Side-chain recognition between a minibinder and an archaeal helix-hairpin-helix protein

The target was a helix-hairpin-helix domain-containing protein from Candidatus Bathyarchaeota archaeon, possibly a single domain of it.

Target sequence: MKKELLLLVKLEGIGRVRARILHNAGLKTVSDLKKASMEKLTGLPFIGLRLAKKIKDQVGGFIKAEEWERLRKGEESEQKAITEY

Starting design, a 94-residue minibinder: DSSEEEEEIKKFLAEEASNLADEILEEDEDIDEDLLIELADLIMNRENISAREFAEEALRILEKMEEVHPELADNPDFQKVMEAVEEVAEALES

In silico complex, binder last:
């Protein structure tokens, strides 16, 4: 969709072509990108390892990191959250 | 097994084509976006077609890119990918 593409092109390294590739792969939002593995991203056409890392850096320290920590809450996740802070 | 070979052939060509397009997009060349999208769609849907069909369609798209963008005739990375696709298409023709 046009609005979803506009959100994706705001990411560094993502122009109209790559935004359409991500969208066609079902990665339509920042949350989708946060959930996507590096393997999934680098498996898409025109997205190499450097760009995939750049995408995850832009999205991974945002909402996904907090959501991921919440889902991983257990002994290890709680210890990790304390250490990181 | 010929099915496993076909998937490896398609994977090889897809990776080569994807790396080429990544370089093209980084150089900010004025390459037709619709042609690049066609190539991306082919790569993403390669499991739905034979290796021969993939190579033939990839060759068609690359030849059209070269026709629209004659400067690609002097791009050695582009020519390597086109040659690889041509070789696969010819090898699988029979």
């Amino acid at each position: 969709m046009k609005k979803e593409l506009l959100l994706l092109v705001k990411l560094e390294g993502i122009g109209r072509v790559r935004a359409r590739i991500l969208h066609n792969a079902g990665l339509k939002t920042v949350s989708d990108l946060k959930k996507a593995s590096m393997e999934k991203l680098t498996g898409l056409p025109f997205i190499g390892l450097r760009l995939a890392k750049k995408i995850k850096d832009q999205v991974g320290g945002f909402i996904k990191a907090e959501e991921w920590e919440r889902l991983r809450k257990g002994e290890e996740s709680e210890q990790k959250a304390i250490t990181e802070y | 097994d010929s099915s496993e070979e076909e998937e490896e052939i398609k994977k090889f060509l897809a990776e080569e084509a994807s790396n080429l397009a990544d370089e093209i997009l980084e150089e900010d060349e004025d390459i037709d976006e619709d042609l690049l999208i066609e190539l991306a769609d082919l790569i993403m849907n390669r499991e739905n077609i034979s290796a021969r069909e993939f190579a033939e369609e990839a060759l068609r798209i690359l030849e059209k890119m070269e026709e629209v963008h004659p400067e690609l005739a002097d791009n050695p990375d582009f020519q390597k990918v086109m040659e690889a696709v041509e070789e696969v298409a010819e090898a699988l023709e029979s």

The design rested on the target through its first two helices. Binder S18, A21, L25, L36, L39, A40 and I43 gathered around target P45 and F46, in a loop. Binder L25, L36 and I37 covered target V17, in a helix, and binder M44 reached target N24, A25 and P45. Binder D22 and E33 formed salt bridges with target R18 and R16, respectively.

Nothing was tested in the laboratory: all structures and effects on binding are model predictions. Each round made substitutions in the running best and was compared with it.

1. L39->F/I43->L was predicted to destabilize the complex. In binder helix 2, L39 had lain against target F46 and I43 against target P45. The variant could not be placed reliably, so its contacts were unknown. Both residues stayed hydrophobic, which suggested that shape mattered beside this loop.

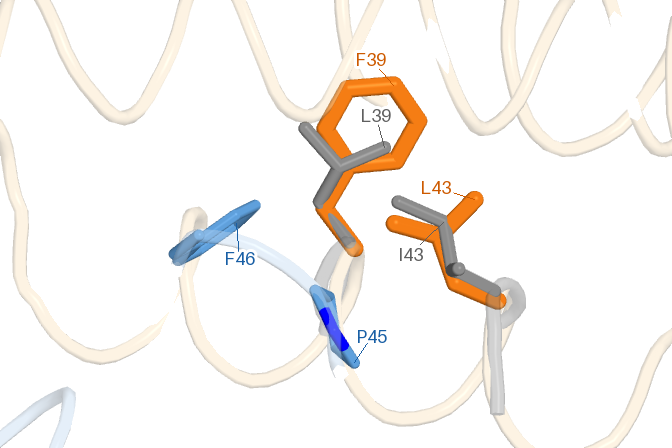
L39->F/I43->L laid onto the earlier pose near target P45 and F46, with old side chains gray, new ones orange and target residues blue, as in all close-ups. Only one of the repeated predictions is pictured each time, with dashes for its possible hydrogen bonds; only those that persist from model to model count as bonds in the text.

2. D22->E/D41->N was predicted to be beneficial and became the running best. In binder helix 1, the longer E22 exchanged a salt bridge with target R18 for a hydrogen bond to the backbone of target G48. In helix 2, N41 only grazed target N24, to which D41 had hydrogen-bonded, while binder D34 gained a salt bridge with target R20. The added reach of glutamate may have helped, but neither substitution was tested alone.

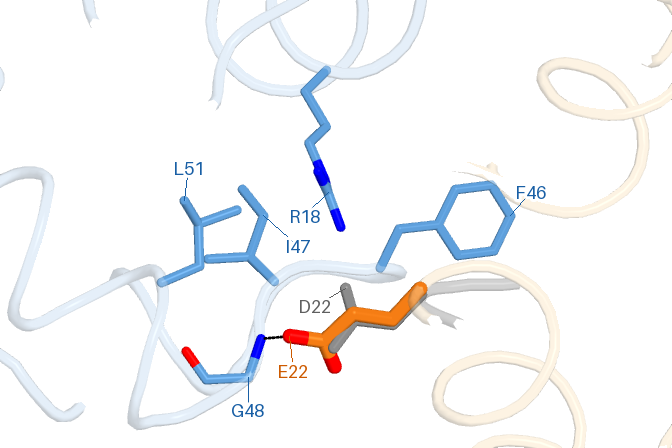
D22->E with target R18, F46 and G48.

3. A17->P/M44->D was predicted to be deleterious. Binder position 17 brushed target F46 before and after, and D44 touched target P45 as methionine had, but binder L36 lost contact with target F46. Proline could have distorted helix 1, and a carboxylate is a poor partner for a nonpolar ring.

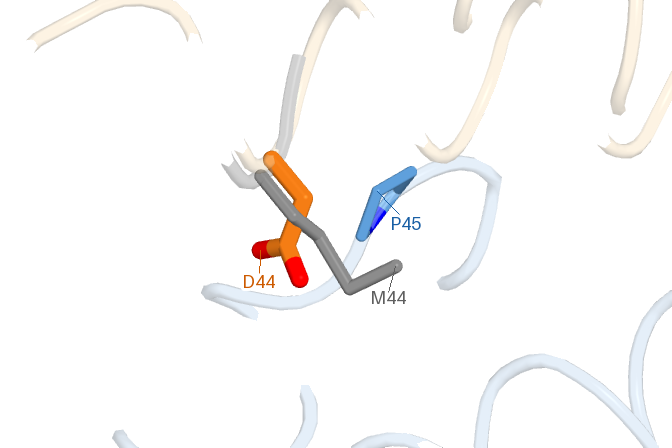
M44->D beside target P45.

4. E33->I/M44->R was predicted to destabilize the complex severely. Binder E33 had rested against target R16 and V17, pairing with the arginine's charge, and M44 had covered target P45. No dependable pose emerged. Isoleucine cannot form that salt bridge, and arginine brought charge to a nonpolar contact; either could have been costly.

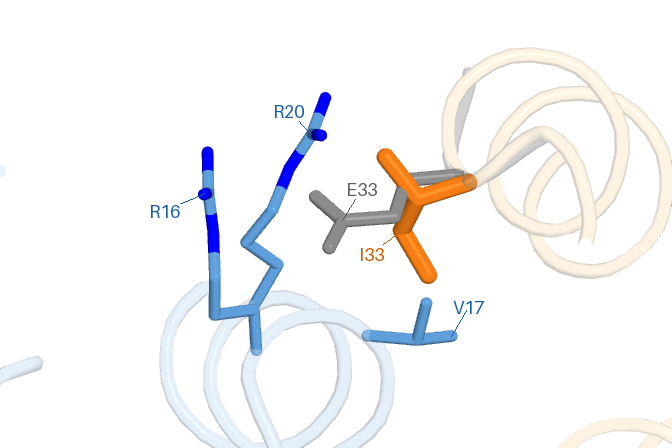
E33->I laid onto the earlier pose near target R16, V17 and R20.

5. For E26->Q/I43->F, the predicted effect was strongly deleterious. Binder E26 had only skimmed target R18, whereas I43 sat against target P45. The variant's placement was uncertain, but crowding of the loop by a large aromatic ring was a plausible cause.

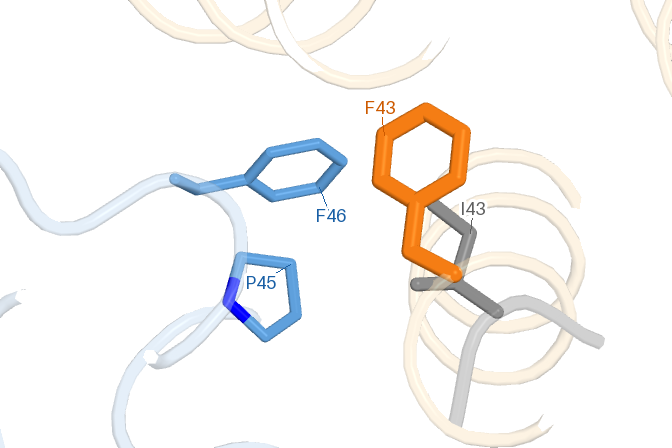
I43->F near target P45 and F46.

6. E33->D/L39->F was predicted to be deleterious. Binder D33 kept the salt bridge with target R16 and the contact with target V17. F39, however, made only glancing contact with target F46, which also lost its contact with binder L36 and its backbone hydrogen bond to binder S18. Together with round 1, this suggested that phenylalanine fitted position 39 poorly.

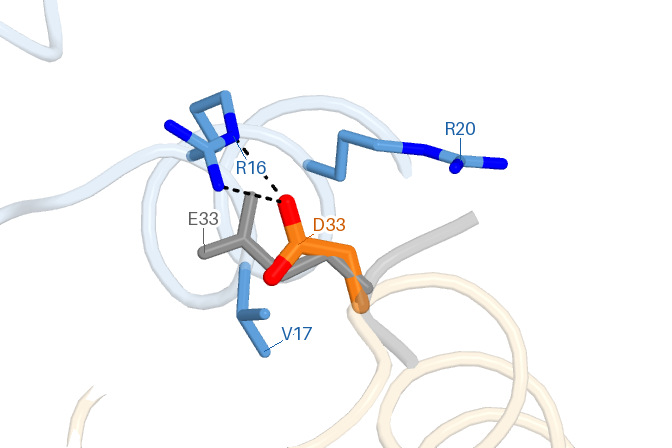
E33->D with target R16, V17 and R20.

7. E15->R/A21->G was predicted to stabilize the complex, and both helix 1 substitutions were carried forward. Binder position 15 made no lasting contact with the target as either residue. A21 had pressed against target F46, whereas G21 scarcely met it. The contacts did not explain the gain, although removing a methyl group may have given the ring room to settle.

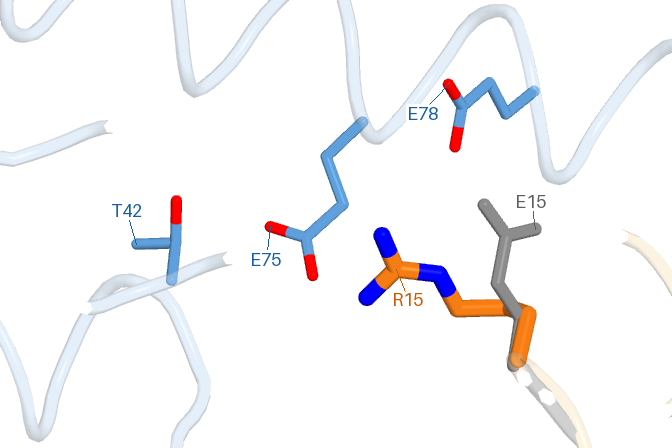
E15->R near target T42, E75 and E78, with the old binder laid onto the new pose.

8. F12->L/L25->A was predicted to destabilize the complex. Binder position 12 stayed clear of the target, but alanine gave up the contacts L25 had made with target V17, R18 and F46. New contacts from binder R15 to target E78 and from binder E22 to target R18 apparently did not compensate for the lost hydrophobic bridge between the target's helix and loop.

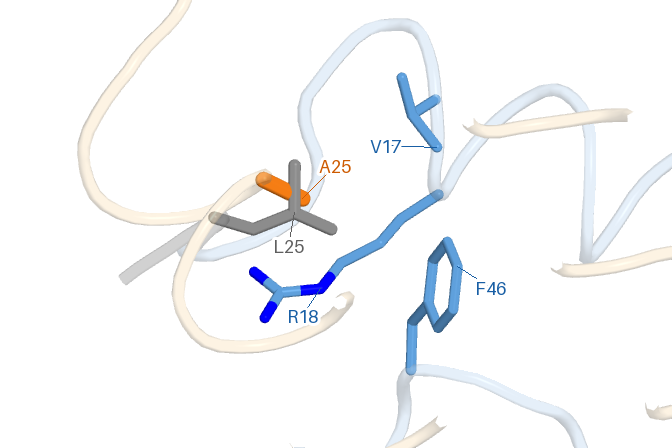
L25->A with target V17, R18 and F46.

9. F12->H/L39->M was predicted to be neutral, leaving the running best unchanged. Binder H12 did not engage the target, and M39 lay against target F46 as leucine had. Flexible, nonpolar methionine seemed able to fill this space.

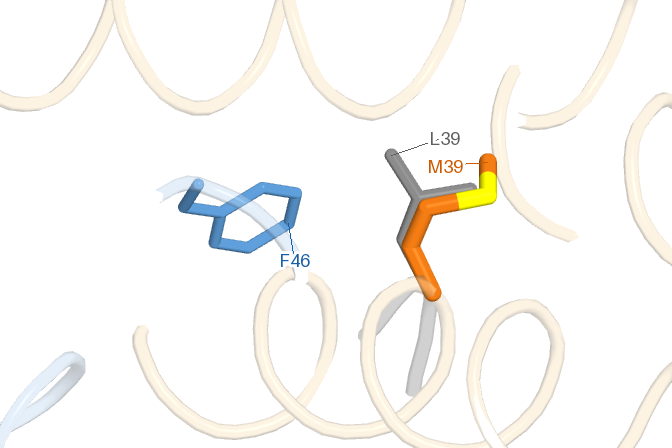
L39->M beside target F46.

10. F12->L/R15->E made no appreciable predicted difference and was not kept. Neither binder position held a persistent contact before or after. Because restoring glutamate cost little here, A21->G was the likelier source of the gain in round 7. Tolerance of L12 likewise pointed to L25->A as the liability in round 8.

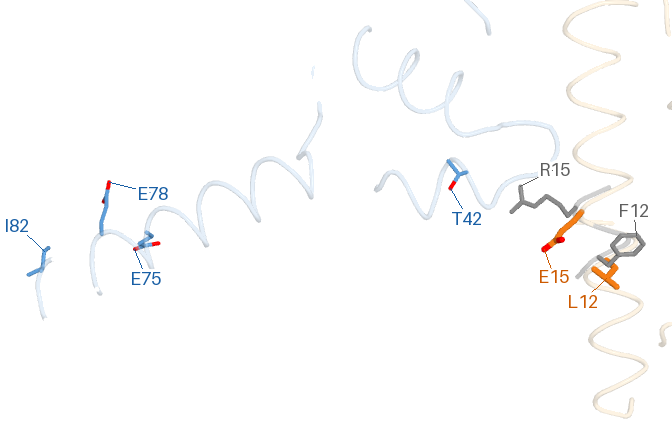
F12->L/R15->E with target T42, E75, E78 and I82.

11. A large destabilization was predicted for F12->Q/G21->L. Binder position 12 remained out of contact, while L21 leaned on target F46, which glycine had hardly reached. More contact was not necessarily a better fit: leucine probably intruded on space the ring needed, although Q12 might also have unsettled the binder's fold.

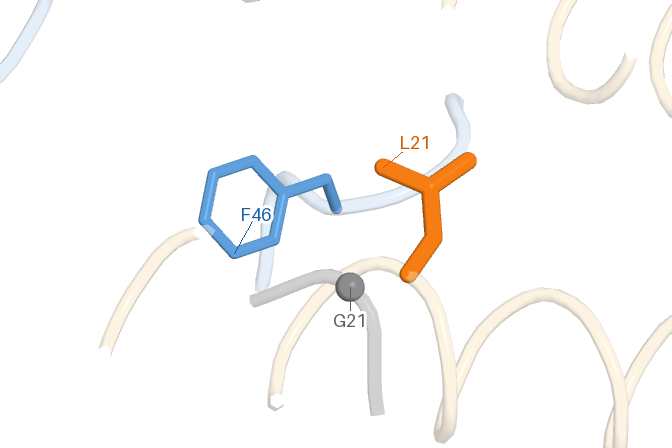
G21->L beside target F46.

12. K11->R/E26->Q was predicted to be neutral and was not retained. Binder position 11 stayed off the target. E26 by now formed a salt bridge with target R18, and Q26 lost it at little apparent cost. This cast more suspicion on I43->F in round 5, although the background had since changed.

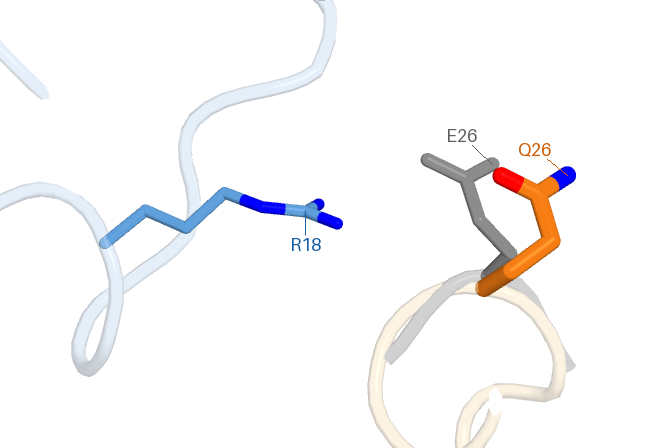
E26->Q near target R18.

13. F12->Y/I43->R was predicted to be strongly deleterious. Binder Y12, like F12, made no sustained contact. R43 kept the contact with target P45 and added hydrogen bonds to the backbone of target G43 and L44. Meanwhile, binder S18 and E22 lost their hydrogen bonds to the target loop, and binder L36 parted from target F46. Arginine seemed to gain its bonds at the expense of the wider fit.

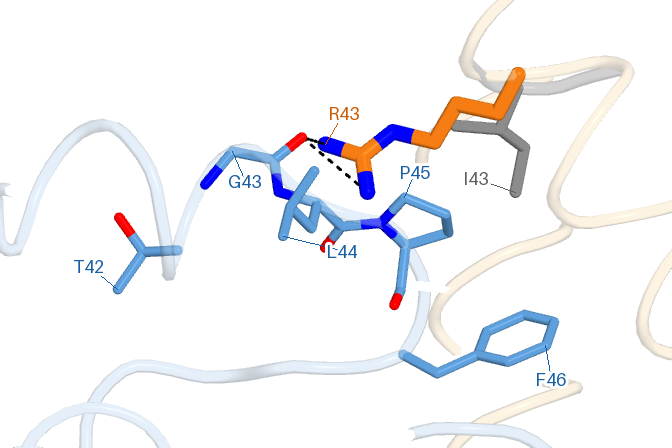
I43->R with the target stretch from T42 to F46.

14. E22->K/E33->R was predicted to destabilize the complex. Binder K22 still touched target F46 but lacked the hydrogen bond to target G48. R33 replaced the salt bridge to target R16 with a close approach of like charges. The bridges from binder E26 and D34 to target R18 and R20 also disappeared, consistent with repulsion from this arginine-rich surface.

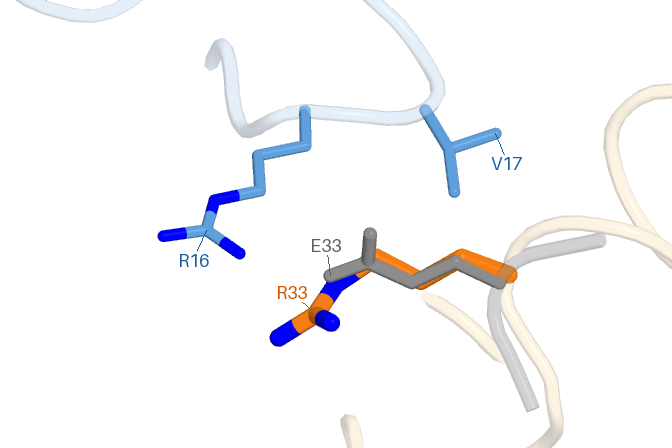
E33->R with target R16 and V17.

15. The prediction for R15->S/L25->N was strongly deleterious. Binder position 15 remained unengaged, while N25 touched target R18 but no longer V17 or F46. Binder E22 gained a hydrogen bond to target R18 as binder E26 lost its salt bridge there. A short polar amide was probably a poor replacement for leucine between hydrophobic side chains.

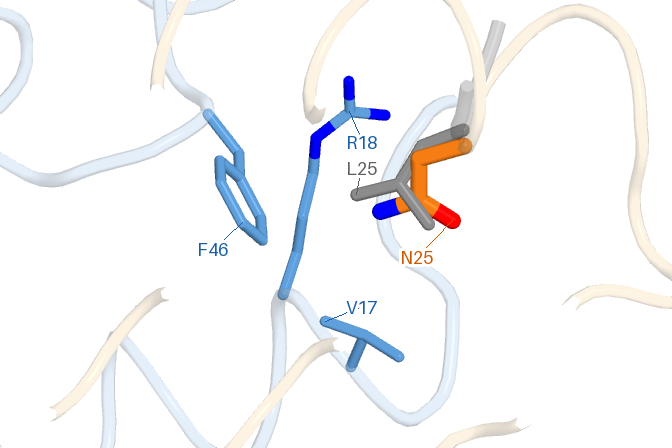
L25->N with target V17, R18 and F46.

16. E16->P/L25->M was predicted to be deleterious. Binder position 16 had no stable contact in either form, and M25 preserved leucine's contacts with target V17, R18 and F46. The contacts therefore offered no explanation. Proline, lacking the amide hydrogen that a helix uses, may have disturbed helix 1.

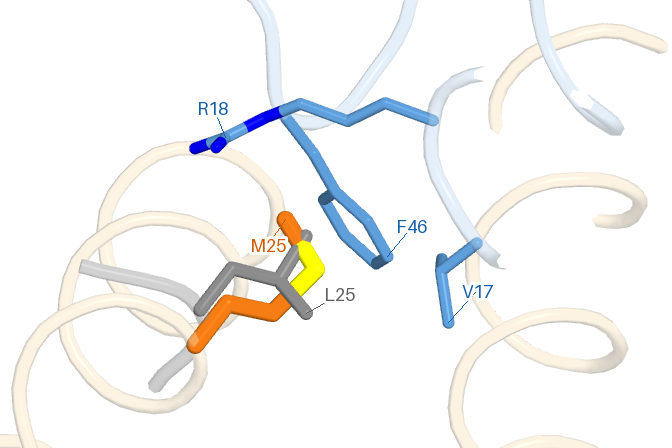
L25->M with target V17, R18 and F46.

17. E22->S/L36->F was predicted to destabilize the complex. Binder S22 stayed against target F46 but hydrogen-bonded to target R18 instead of G48. F36 met target V17 and F46 as leucine had. Binder E33 gained a salt bridge with target R20, and binder L25 lost touch with target R18. Either serine's short reach or phenylalanine's bulk could have been responsible.

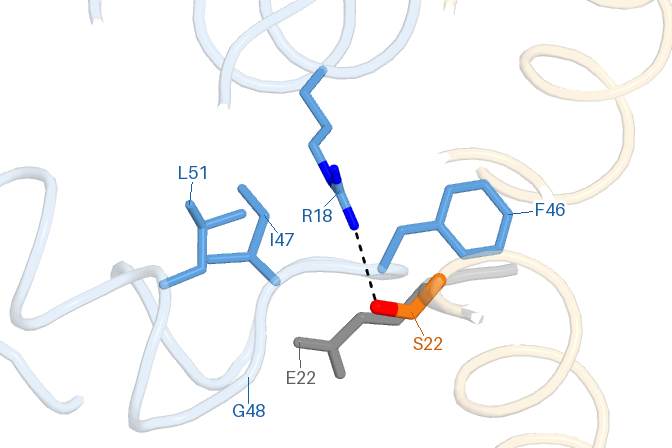
E22->S with target R18, F46 and G48.

18. L39->I/A40->L was predicted to destabilize the complex greatly. Binder L39 had flanked target F46, and A40 had nestled among target I21, P45 and F46. The variant had no trustworthy pose. Leucine probably overfilled the space occupied by alanine, though a cost from the β-branched I39 could not be excluded.

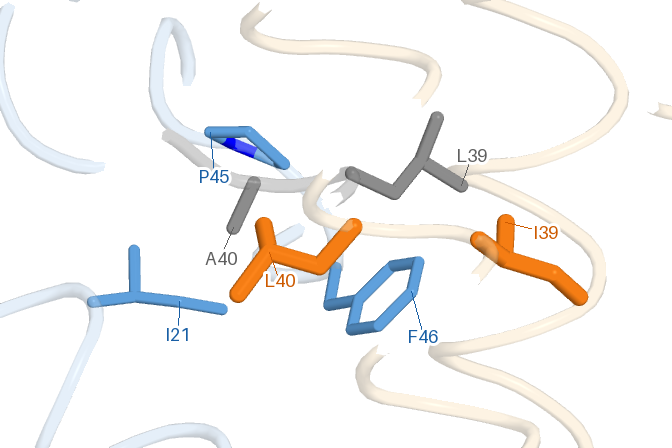
L39->I/A40->L near target I21, P45 and F46.

19. E26->D/V88->A was predicted to be beneficial and became the running best. Binder D26 kept the salt bridge with target R18 on a shorter side chain, and binder R15 came into contact with target E78. Position 88, in binder helix 5, did not engage the target before or after. A less mobile salt bridge or altered packing within the binder might have helped, but the two could not be separated.

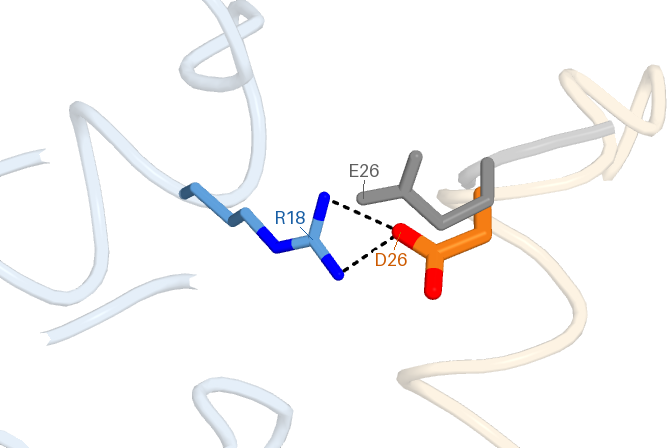
E26->D with target R18.

The overall best design came from round 19 and carried E15->R/A21->G/D22->E/E26->D/D41->N/V88->A. Its interface was modelled with confidence, and its predicted complex was far more favorable than the starting one.

Final design: DSSEEEEEIKKFLAREASNLGEEILDEDEDIDEDLLIELANLIMNRENISAREFAEEALRILEKMEEVHPELADNPDFQKVMEAVEEAAEALES

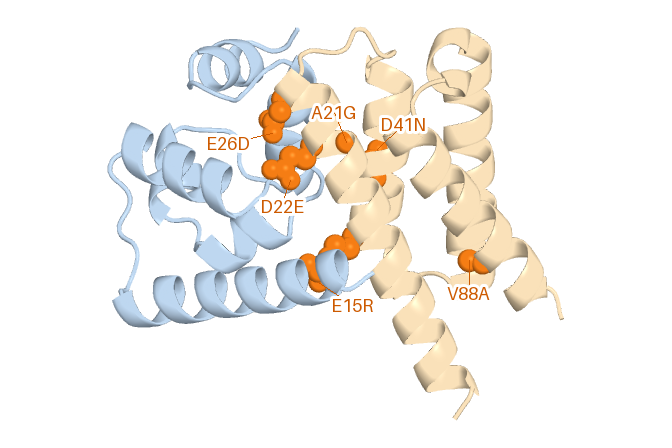
The final complex, with the target pale blue, the binder pale orange and the side chains that differ from the start as orange spheres.

Since substitutions came in pairs, preferences at single positions remained inferences. The predictions favored a closely fitted hydrophobic surface over target V17, I21, P45 and F46. On the binder, this meant leucine at 25 and 36, isoleucine at 37 and 43, leucine or methionine at 39, and methionine at 44. Small residues, glycine at 21 and alanine at 40, appeared to leave room for the target loop, whose backbone was held at F46 and G48 by binder S18 and E22.

Around this core, the predictions favored acidic binder residues facing the target's arginines: E33 for R16, D34 for R20 and D26 for R18. An acid at 26 seemed dispensable, as did binder R15, although it paired with target E78 in the final design. They disfavored variants with added bulk at binder positions 21, 36, 40 or 43, phenylalanine at 39, a small or polar residue at 25, charge at 44, positive charge at 22 and 33, or proline within helix 1.